Tuning a nanobody against a Bacteroidota NUDIX hydrolase

The surface this nanobody covers on a Bacteroidota NUDIX hydrolase is a patchwork. Strands and loops present methionine, proline and phenylalanine side chains, while short helical stretches nearby carry aspartates and a lysine. Every structure and binding effect described here is computed rather than measured.

The target sequence is: MSNKGRFVLRVYGIGIHEGRILVTDEFWYGMPMTKFPGGGLEFGESTLDCLNRECMEELGQEVDVLDHFYTTDIFQQTLFVENMQLISIYYIIKFSNPTAIAANTKPFDFAMKNGNMAPRWIPLENFSDDDLTLPIDKIVAKKVAESQNKYAKAADSRSSAADF

The starting nanobody is: QVQLQESGGGSVQAGGSLRLSCVASGSISNIERMDWYRQAPGKQRELVAGIRRKGITYYGDFVKGRFTISRDNAKNTVYLQMDSLKPEDTAVYYCAANVLESPTGFRTYWGHGTQVTVSS

Structure prediction before any mutation:
């Protein structure tokens, strides 16, 4: 009898500037959450349109979408809407004006009312899955850390690769 | 499995202070965060304060600097120092622990609650 399950699609940006990654602290459904910037895909827009719309709303700027990073490859149910499966799509982004982002220095430094949010920079050396709230975002945080380690090793190899 | 035991509730006059404690036991190594919630008669349960594994703290809007959450990792205990208490703070206060039990799932464990009564 239950209705067929429905999908909700969410689009997020992973943006790193000067060794710091941007997250958003939010208060939603009576609970605090830390997520990546982004939000729900609306019918009639592309995932890139969605990310730019959300970044304009949350950060006051559009972003350059550089590459795809990760799309949900495990079952995720939404926390707040019955019978809805979450698919999340994460892109690597570059900020148009990172210094103009009105970022807080302390987590959750705003009135804890539904709908309030503020972006925050986290130094990559201190960044871990413990900084994100939702299980899928913790998986992504681990992947980001792995990606940064692999990128650093590749750079070292290029500097020693004299045998072209 | 996590067990939570609250203590420190009681009756106090307005303007007074109380300190609540929550001792966690069992499989506590995967606790992501510990929160205090409260529920007054006829009202929905609401967040009072919480503390995450990295020591990040947060407070319900109504707290307005009157309460302080802290942690003693050696005792596996979280404290809620409540100052400048008002009659509106009268409620059952619950300790909650959010535990990461799989790569994709959390489980919330709840204490039995402790009564706080603030008389005018």
């Amino acid at each position: 009898m239950s209705n067929k399950g429905r999908f909700v699609l969410r689009v997020y940006g992973i943006g790193i500037h000067e060794g710091r990654i941007l997250v958003t602290d939010e208060f939603w459904y009576g609970m605090p959450m830390t997520k990546f910037p982004g939000g729900g895909l609306e019918f009639g827009e592309s995932t890139l349109d969605c990310l730019n719309r959300e970044c304009m709303e949350e950060l006051g700027q559009e972003v350059d979408v550089l590459d795809h990073f990760y799309t949900t490859d495990i079952f995720q149910q939404t926390l707040f809407v019955e019978n809805m499966q979450l698919i999340s799509i994460y892109y690597i982004i570059k900020f148009s004006n990172p210094t103009a982002i009105a970022a807080n220095t302390k987590p959750f430094d705003f009135a804890m009312k539904n709908g309030n949010m503020a972006p925050r920079w986290i130094p990559l050396e201190n960044f871990s899955d413990d900084d994100l709230t939702l299980p899928i975002d913790k998986i992504v945080a681990k992947k980001v850390a792995e990606s940064q380690n692999k990128y650093a090793k590749a750079a070292d190899s290029r500097s020693s690769a004299a045998d072209f | 499995q996590v067990q939570l035991q609250e203590s420190g509730g009681g009756s106090v006059q307005a303007g007074g202070s109380l300190r609540l404690s929550c001792v966690a036991s069992g499989s506590i190594s995967n606790i992501e965060r510990m929160d205090w919630y409260r529920q007054a008669p006829g009202k929905q349960r609401e967040l009072v304060a919480g503390i995450r594994r990295k020591g990040i703290t947060y407070y319900g809007d109504f707290v307005k600097g009157r309460f302080t959450i802290s942690r003693d990792n050696a005792k596996n205990t979280v404290y809620l120092q409540m100052d400048s208490l008002k009659p509106e703070d009268t409620a059952v206060y619950y300790c909650a622990a959010n535990v990461l039990e799989s790569p994709t799932g959390f489980r919330t464990y709840w204490g039995h609650g402790t009564q706080v009564t603030v008389s005018s």

Residues are numbered sequentially along each chain, not by an antibody scheme. Each round makes substitutions in the template, the best nanobody so far, and is judged against it.

Round 1 changes Lys54 to Tyr in CDR2. The lysine lies against the target's Asp130 and Asp131, forms a salt bridge with the latter and hydrogen-bonds to the Asn126 backbone. Predicted affinity goes down sharply. The variant has no reliable binding pose, plausibly because a neutral ring cannot replace a positive charge beside these aspartates.

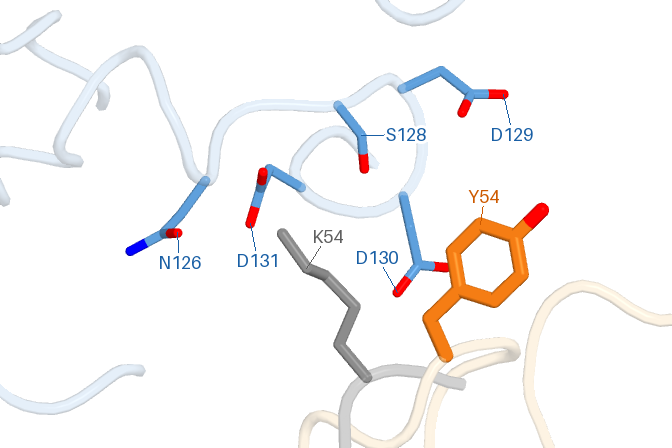
Lys54 to Tyr near target Asn126, Asp130 and Asp131, with the old side chain gray, the new one orange and target residues blue. Each close-up shows one of several predicted models, with close polar atoms joined by dashes; a bond that most other predictions lack is treated as absent in the text.

Round 2 changes Gly105 to Lys and Phe106 to Leu in CDR3. Both old residues graze the target's Pro135, and the phenylalanine also brushes Thr133. The pair would seem to leave modelled affinity higher. Leu106 settles against Pro135, Lys105 stays peripheral, and the binder's Arg52 loses a hydrogen bond to the target's Leu132 backbone. Leucine may fit the proline better, though neither substitution is tested alone. Both enter the template.

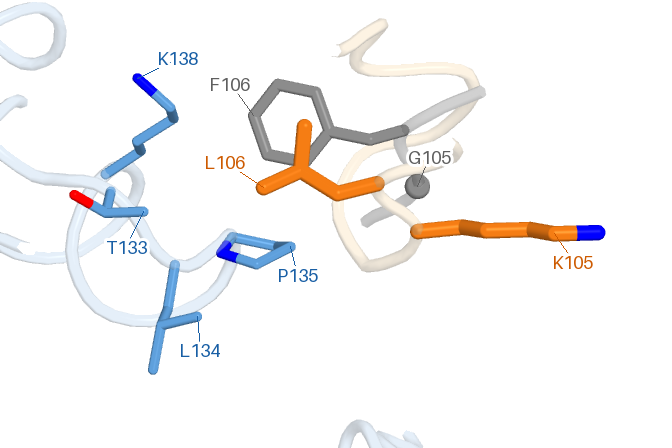
Gly105 to Lys and Phe106 to Leu, with target Thr133, Pro135 and Lys138.

Round 3 changes Arg53 to Gln and Ile56 to Arg in CDR2. The arginine forms a salt bridge with the target's Asp130, and the isoleucine rests on Pro107. The computed outcome for binding is a steep decline. Gln53 hydrogen-bonds to Asp130 through backbone, while Arg56 leaves Pro107 for Asn126, Asp130 and a salt bridge with Asp131. Framework Leu47 also moves from the target's Phe27 to Met112. The new contacts apparently cannot repay this rearrangement.

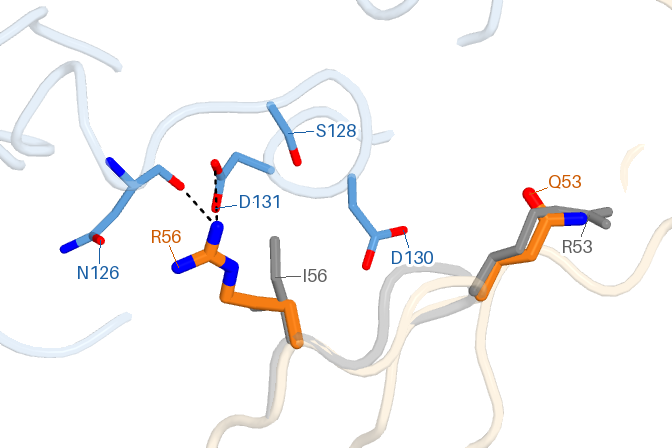
Arg53 to Gln and Ile56 to Arg near target Asn126, Asp130 and Asp131, with the old binder laid onto the new pose.

Round 4 changes Pro103 to Trp and Thr104 to His in CDR3. The proline skims the target's Pro135 and Ile139, and the threonine sits against Ile74. Interaction with the target is predicted to be strongly disfavoured. Trp103 reaches Ile74 and Ile139, but His104 leaves Ile74 and only grazes Gln76 and Pro135. The larger rings may suit this loop poorly, although the blame cannot be divided.

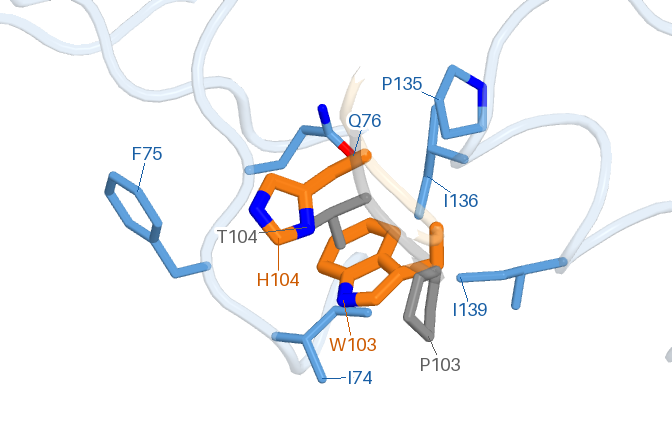
Pro103 to Trp and Thr104 to His, with target Ile74, Gln76, Pro135 and Ile139.

Round 5 changes Arg53 to Tyr and Tyr58 to Val in CDR2. Arg53 pairs with the target's Asp130, while Tyr58 covers Pro32 and Phe108. Predicted affinity falls a long way, and no dependable pose emerges. Removing a salt bridge while shrinking a hydrophobic contact probably weakens both parts of the site.

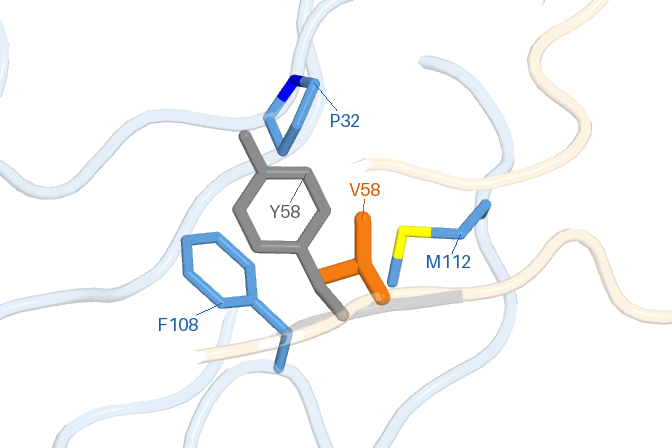
Tyr58 to Val, with target Pro32, Phe108 and Met112.

Round 6 changes Arg52 to Tyr in CDR2. The arginine hydrogen-bonds to the target's Thr34, Thr133 and Asp131 backbone and lies against Phe108, despite the like charge of Arg120 nearby. The substitution appears to leave computed affinity lower. Tyrosine keeps Phe108 and Thr133 but loses the other hydrogen bonds, and the binder's Arg53 sits less closely on Asp130. A single hydroxyl seems a poor substitute for arginine's branched, hydrogen-bonding tip.

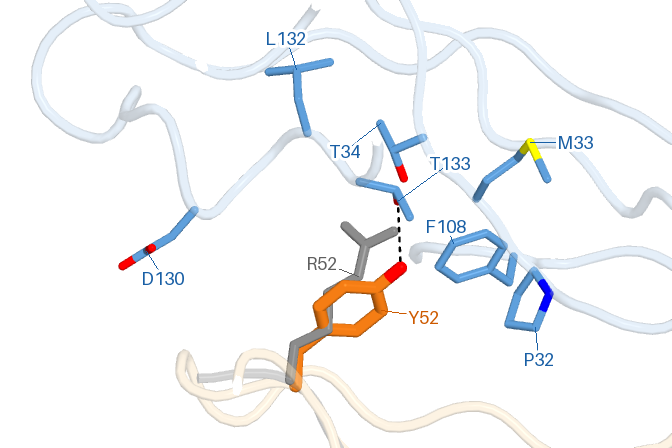
Arg52 to Tyr, with target Thr34, Phe108, Asp130 and Thr133.

Round 7 changes the binder's Arg33 to Gln in CDR1. The arginine touches the target's Pro32 and hydrogen-bonds to its backbone. The predicted outcome for binding is an improvement. Glutamine only brushes the target's Met31 and Pro32, so the contacts do not explain the gain. One possibility is that a neutral side chain is cheaper to place beside this nonpolar patch. Gln33 joins the template.

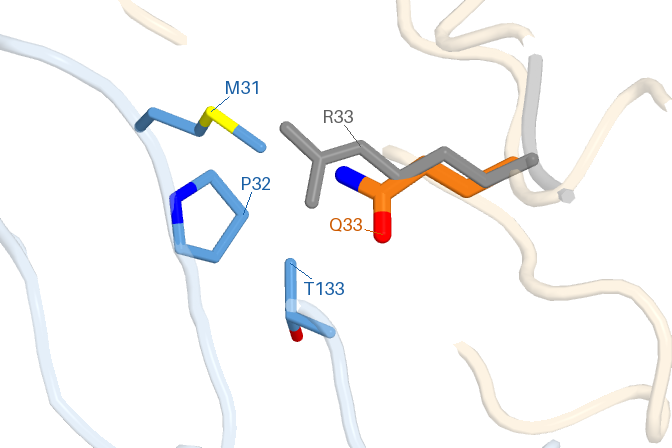
Arg33 to Gln, with target Met31, Pro32 and Thr133.

Round 8 changes Tyr58 to Arg and Leu106 to Glu. The tyrosine rests on the target's Pro32 and Phe108, and the leucine now meets both Leu79 and Pro135. Binding is expected to be heavily disfavoured. No trustworthy pose is found, perhaps because each substitution puts a charge where a hydrophobic contact had been.

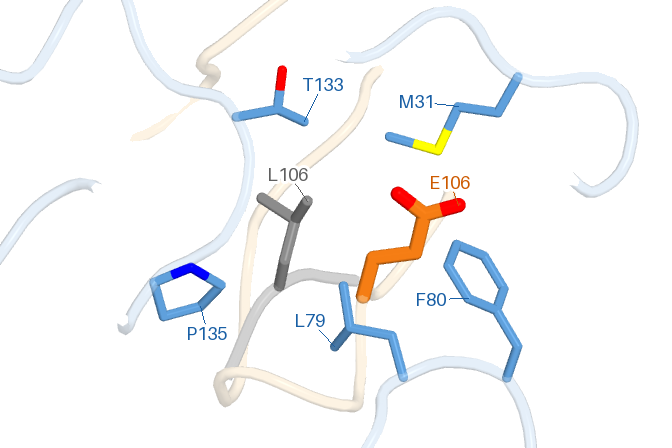
Leu106 to Glu near target Leu79, Phe80 and Pro135, with the variant laid onto the earlier design's pose.

Round 9 combines Arg52 to Tyr with Pro103 to Leu. Arg52 holds its hydrogen-bond network beside the target's Phe108, and Pro103 lightly touches Pro135 and Ile139. Predicted affinity drops steeply. Tyr52 again keeps only Phe108 and Thr133, while Leu103 gets no closer than proline. The loss exceeds that with tyrosine alone, hinting that leucine adds a cost, although the template has changed since then.

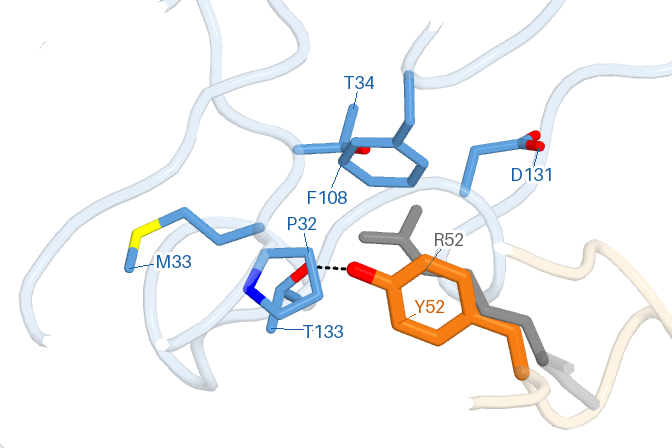
Arg52 to Tyr, with target Thr34, Phe108, Asp131 and Thr133.

Round 10 changes Tyr58 to Leu, again at the contact with the target's Pro32 and Phe108. This would seem to leave modelled affinity lower. Leucine keeps both partners, but the binder's Leu106 loses the target's Leu79. A different shape here may shift how the nanobody sits.

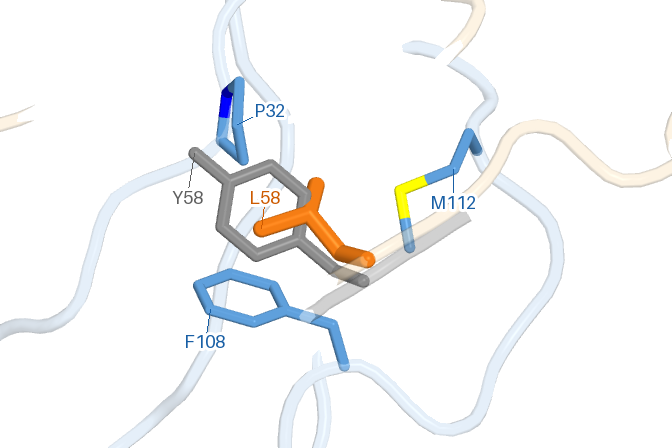
Tyr58 to Leu, with target Pro32, Phe108 and Met112.

Round 11 changes Pro103 to Gly, removing the ring that skims the target's Pro135 and Ile139. The computed outcome is essentially no change. Glycine makes no lasting contact, suggesting that the proline's light touch contributes little. The template keeps Pro103.

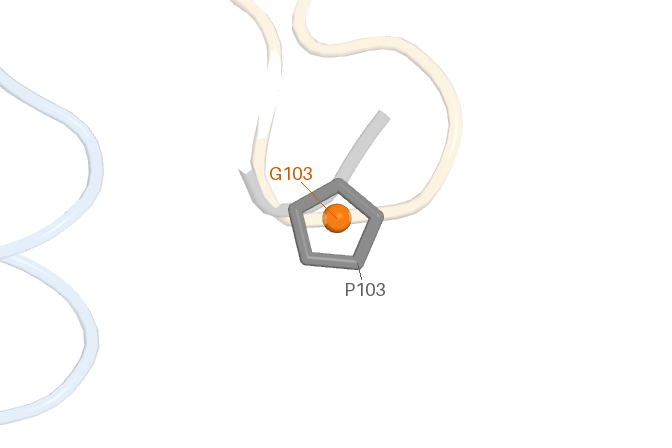
Pro103 to Gly, with no target residue close enough to be drawn.

Round 12 changes Tyr58 to Arg alone, replacing the ring that lies on the target's Pro32 and Phe108. Interaction is predicted to be strongly disfavoured, with no credible pose. This substitution is therefore enough to account for round 8, likely because the nonpolar patch offers its charge no partner.

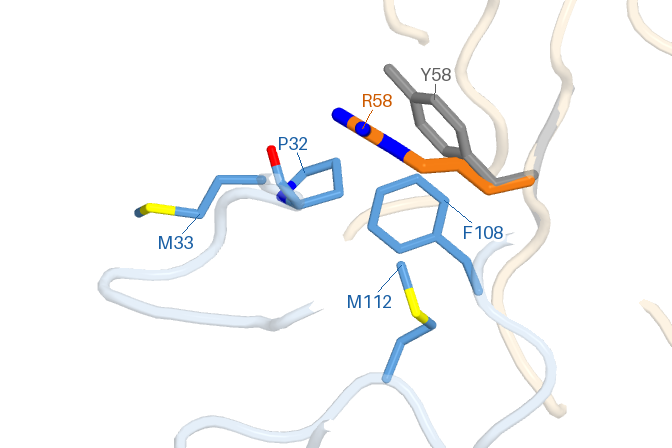
Tyr58 to Arg near target Pro32, Phe108 and Met112, with the variant laid onto the earlier design's pose.

Round 13 changes Arg52 to Asp, reversing the charge that sits near the target's Arg120 and bonds to Thr34, Thr133 and the Asp131 backbone. Predicted affinity goes down. Aspartate makes no persistent contact and is probably too short to reach these partners. As with tyrosine, relieving the repulsion does not seem to pay for the lost network.

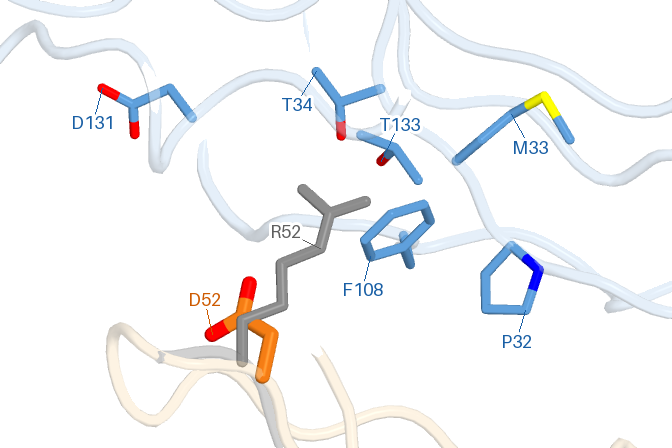
Arg52 to Asp, with target Thr34, Phe108, Asp131 and Thr133.

Round 14 changes Asn98 to Leu in CDR3, where the asparagine only grazes the target's Met31. The substitution appears to leave computed affinity higher. Leucine nestles against Met31, and a hydrocarbon side chain plausibly suits methionine better than a polar amide does. Leu98 is carried into the template.

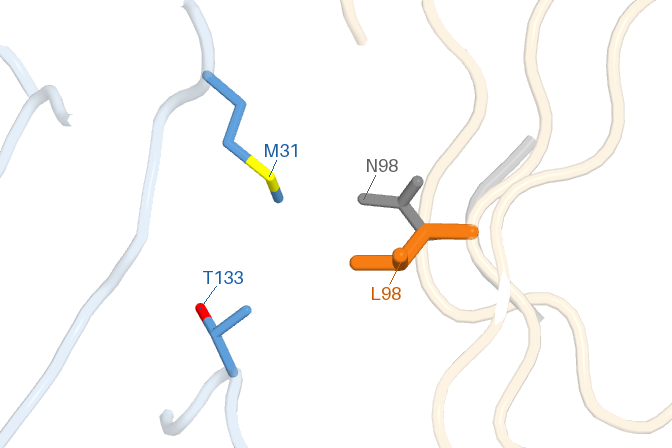
Asn98 to Leu, with target Met31 and Thr133.

Round 15 changes the binder's Glu32 to Trp and Lys54 to Asp. The CDR1 glutamate forms a salt bridge with the target's Lys138, close to the like charge of Asp130, and the lysine engages Asn126, Asp130 and Asp131. The predicted outcome is a decline. Trp32 lies against Asp130 and Lys138, while Asp54 faces Asp131 with the same charge. The binder's Arg53 loses its salt bridge, and Arg52 trades Phe108 and Thr133 for backbone bonds to Asp130 and Asp131. Broken charge pairing is the likely cause.

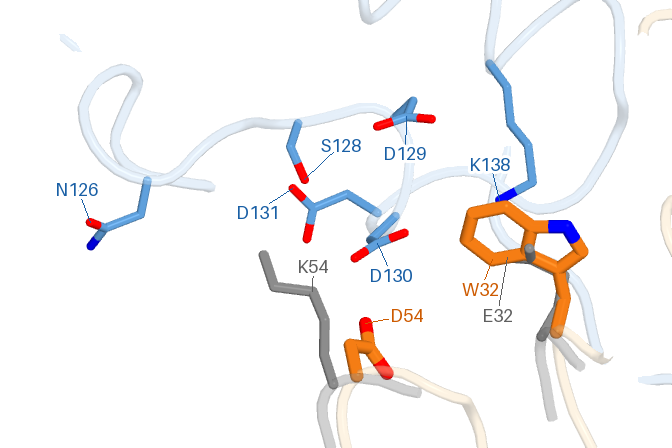
Glu32 to Trp and Lys54 to Asp, with target Asp130, Asp131 and Lys138.

Round 16 changes Leu100 to Trp in CDR3, where leucine fits against the target's Pro135 and Lys138. Binding is expected to be severely disfavoured. Tryptophan keeps the same partners, and the binder's Arg52 even gains a bond to the Asp131 backbone. The contacts leave the loss unexplained, though the ring may be too bulky.

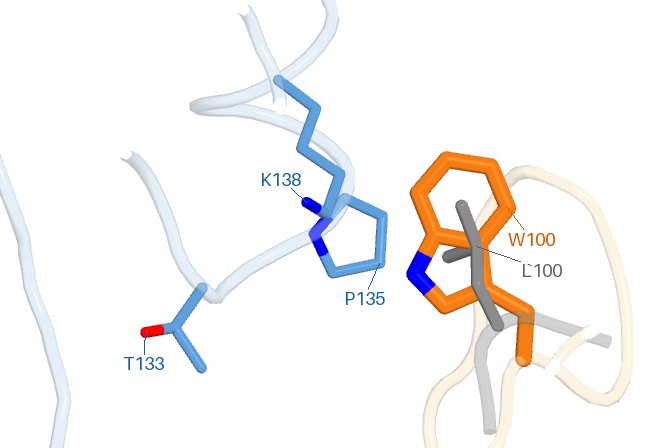
Leu100 to Trp, with target Thr133, Pro135 and Lys138.

Round 17 changes the binder's Glu32 to Asp and Tyr58 to Ile. The glutamate pairs with the target's Lys138, and the tyrosine now spans Pro32, Phe108 and Met112. Predicted affinity stays about the same. Asp32 preserves the salt bridge, Ile58 keeps Pro32 and Phe108 but not Met112, and the binder's Lys54 gains a hydrogen bond to the target's Ser128. Gains and losses may cancel, and the template is unchanged.

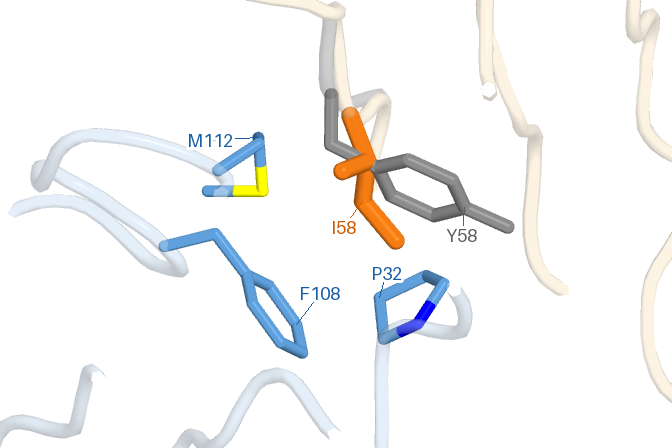
Tyr58 to Ile, with target Pro32, Phe108 and Met112.

Round 18 changes Tyr58 to Phe, removing just the hydroxyl from the ring that meets the target's Pro32, Phe108 and Met112. This would seem to leave modelled affinity lower. Phenylalanine retains all these partners, so the contacts offer no explanation.

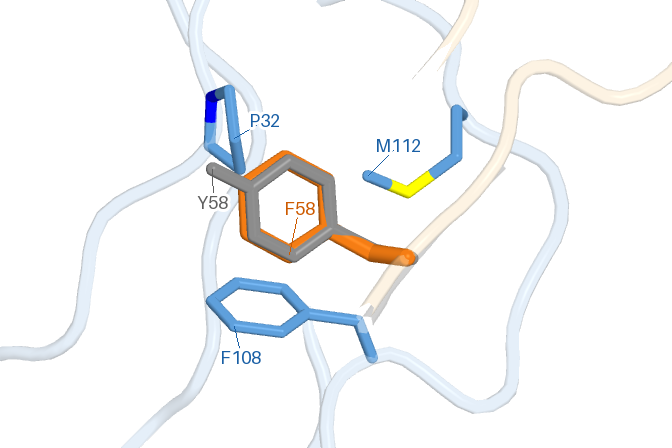
Tyr58 to Phe, with target Pro32, Phe108 and Met112.

The best design is the template from round 14, carrying Arg33 to Gln, Asn98 to Leu, Gly105 to Lys and Phe106 to Leu. It is predicted to bind far better than the starting nanobody, with a confidently modelled interface.

Its sequence is: QVQLQESGGGSVQAGGSLRLSCVASGSISNIEQMDWYRQAPGKQRELVAGIRRKGITYYGDFVKGRFTISRDNAKNTVYLQMDSLKPEDTAVYYCAALVLESPTKLRTYWGHGTQVTVSS

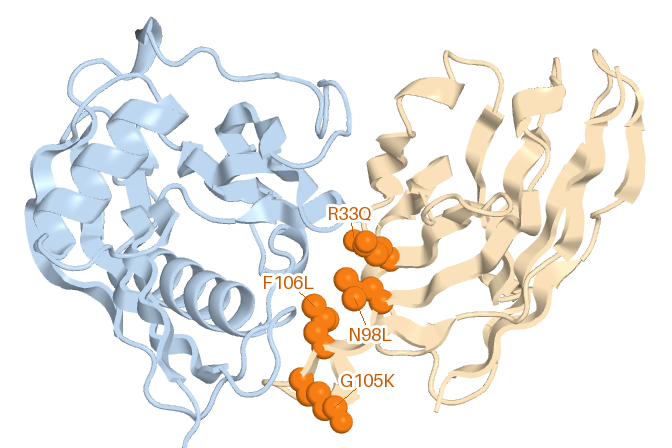
The whole final complex, with the target pale blue, the binder pale orange and side chains that differ from the start as orange spheres.

Against this target, the predictions favour positive side chains at binder positions 53 and 54, facing Asp130 and Asp131, and an acid at position 32, facing Lys138. They favour arginine at 52 for its hydrogen bonds to Thr34 and Thr133, and glutamine over arginine at 33. Tyrosine is the preferred residue at 58, over the target's Pro32, Phe108 and Met112, with isoleucine matching it only alongside a second substitution.

In CDR3, the predictions favour medium-sized hydrophobic side chains: Leu98 on the target's Met31, Leu100 on Pro135 and Lys138, and Leu106 on Leu79 and Pro135. The binder's Ile56 and Thr104 also contact the target, but were changed only in pairs, while position 103 tolerates glycine. The choices to avoid are arginine at 58, tryptophan at 100, and anything that strips positive charge from CDR2.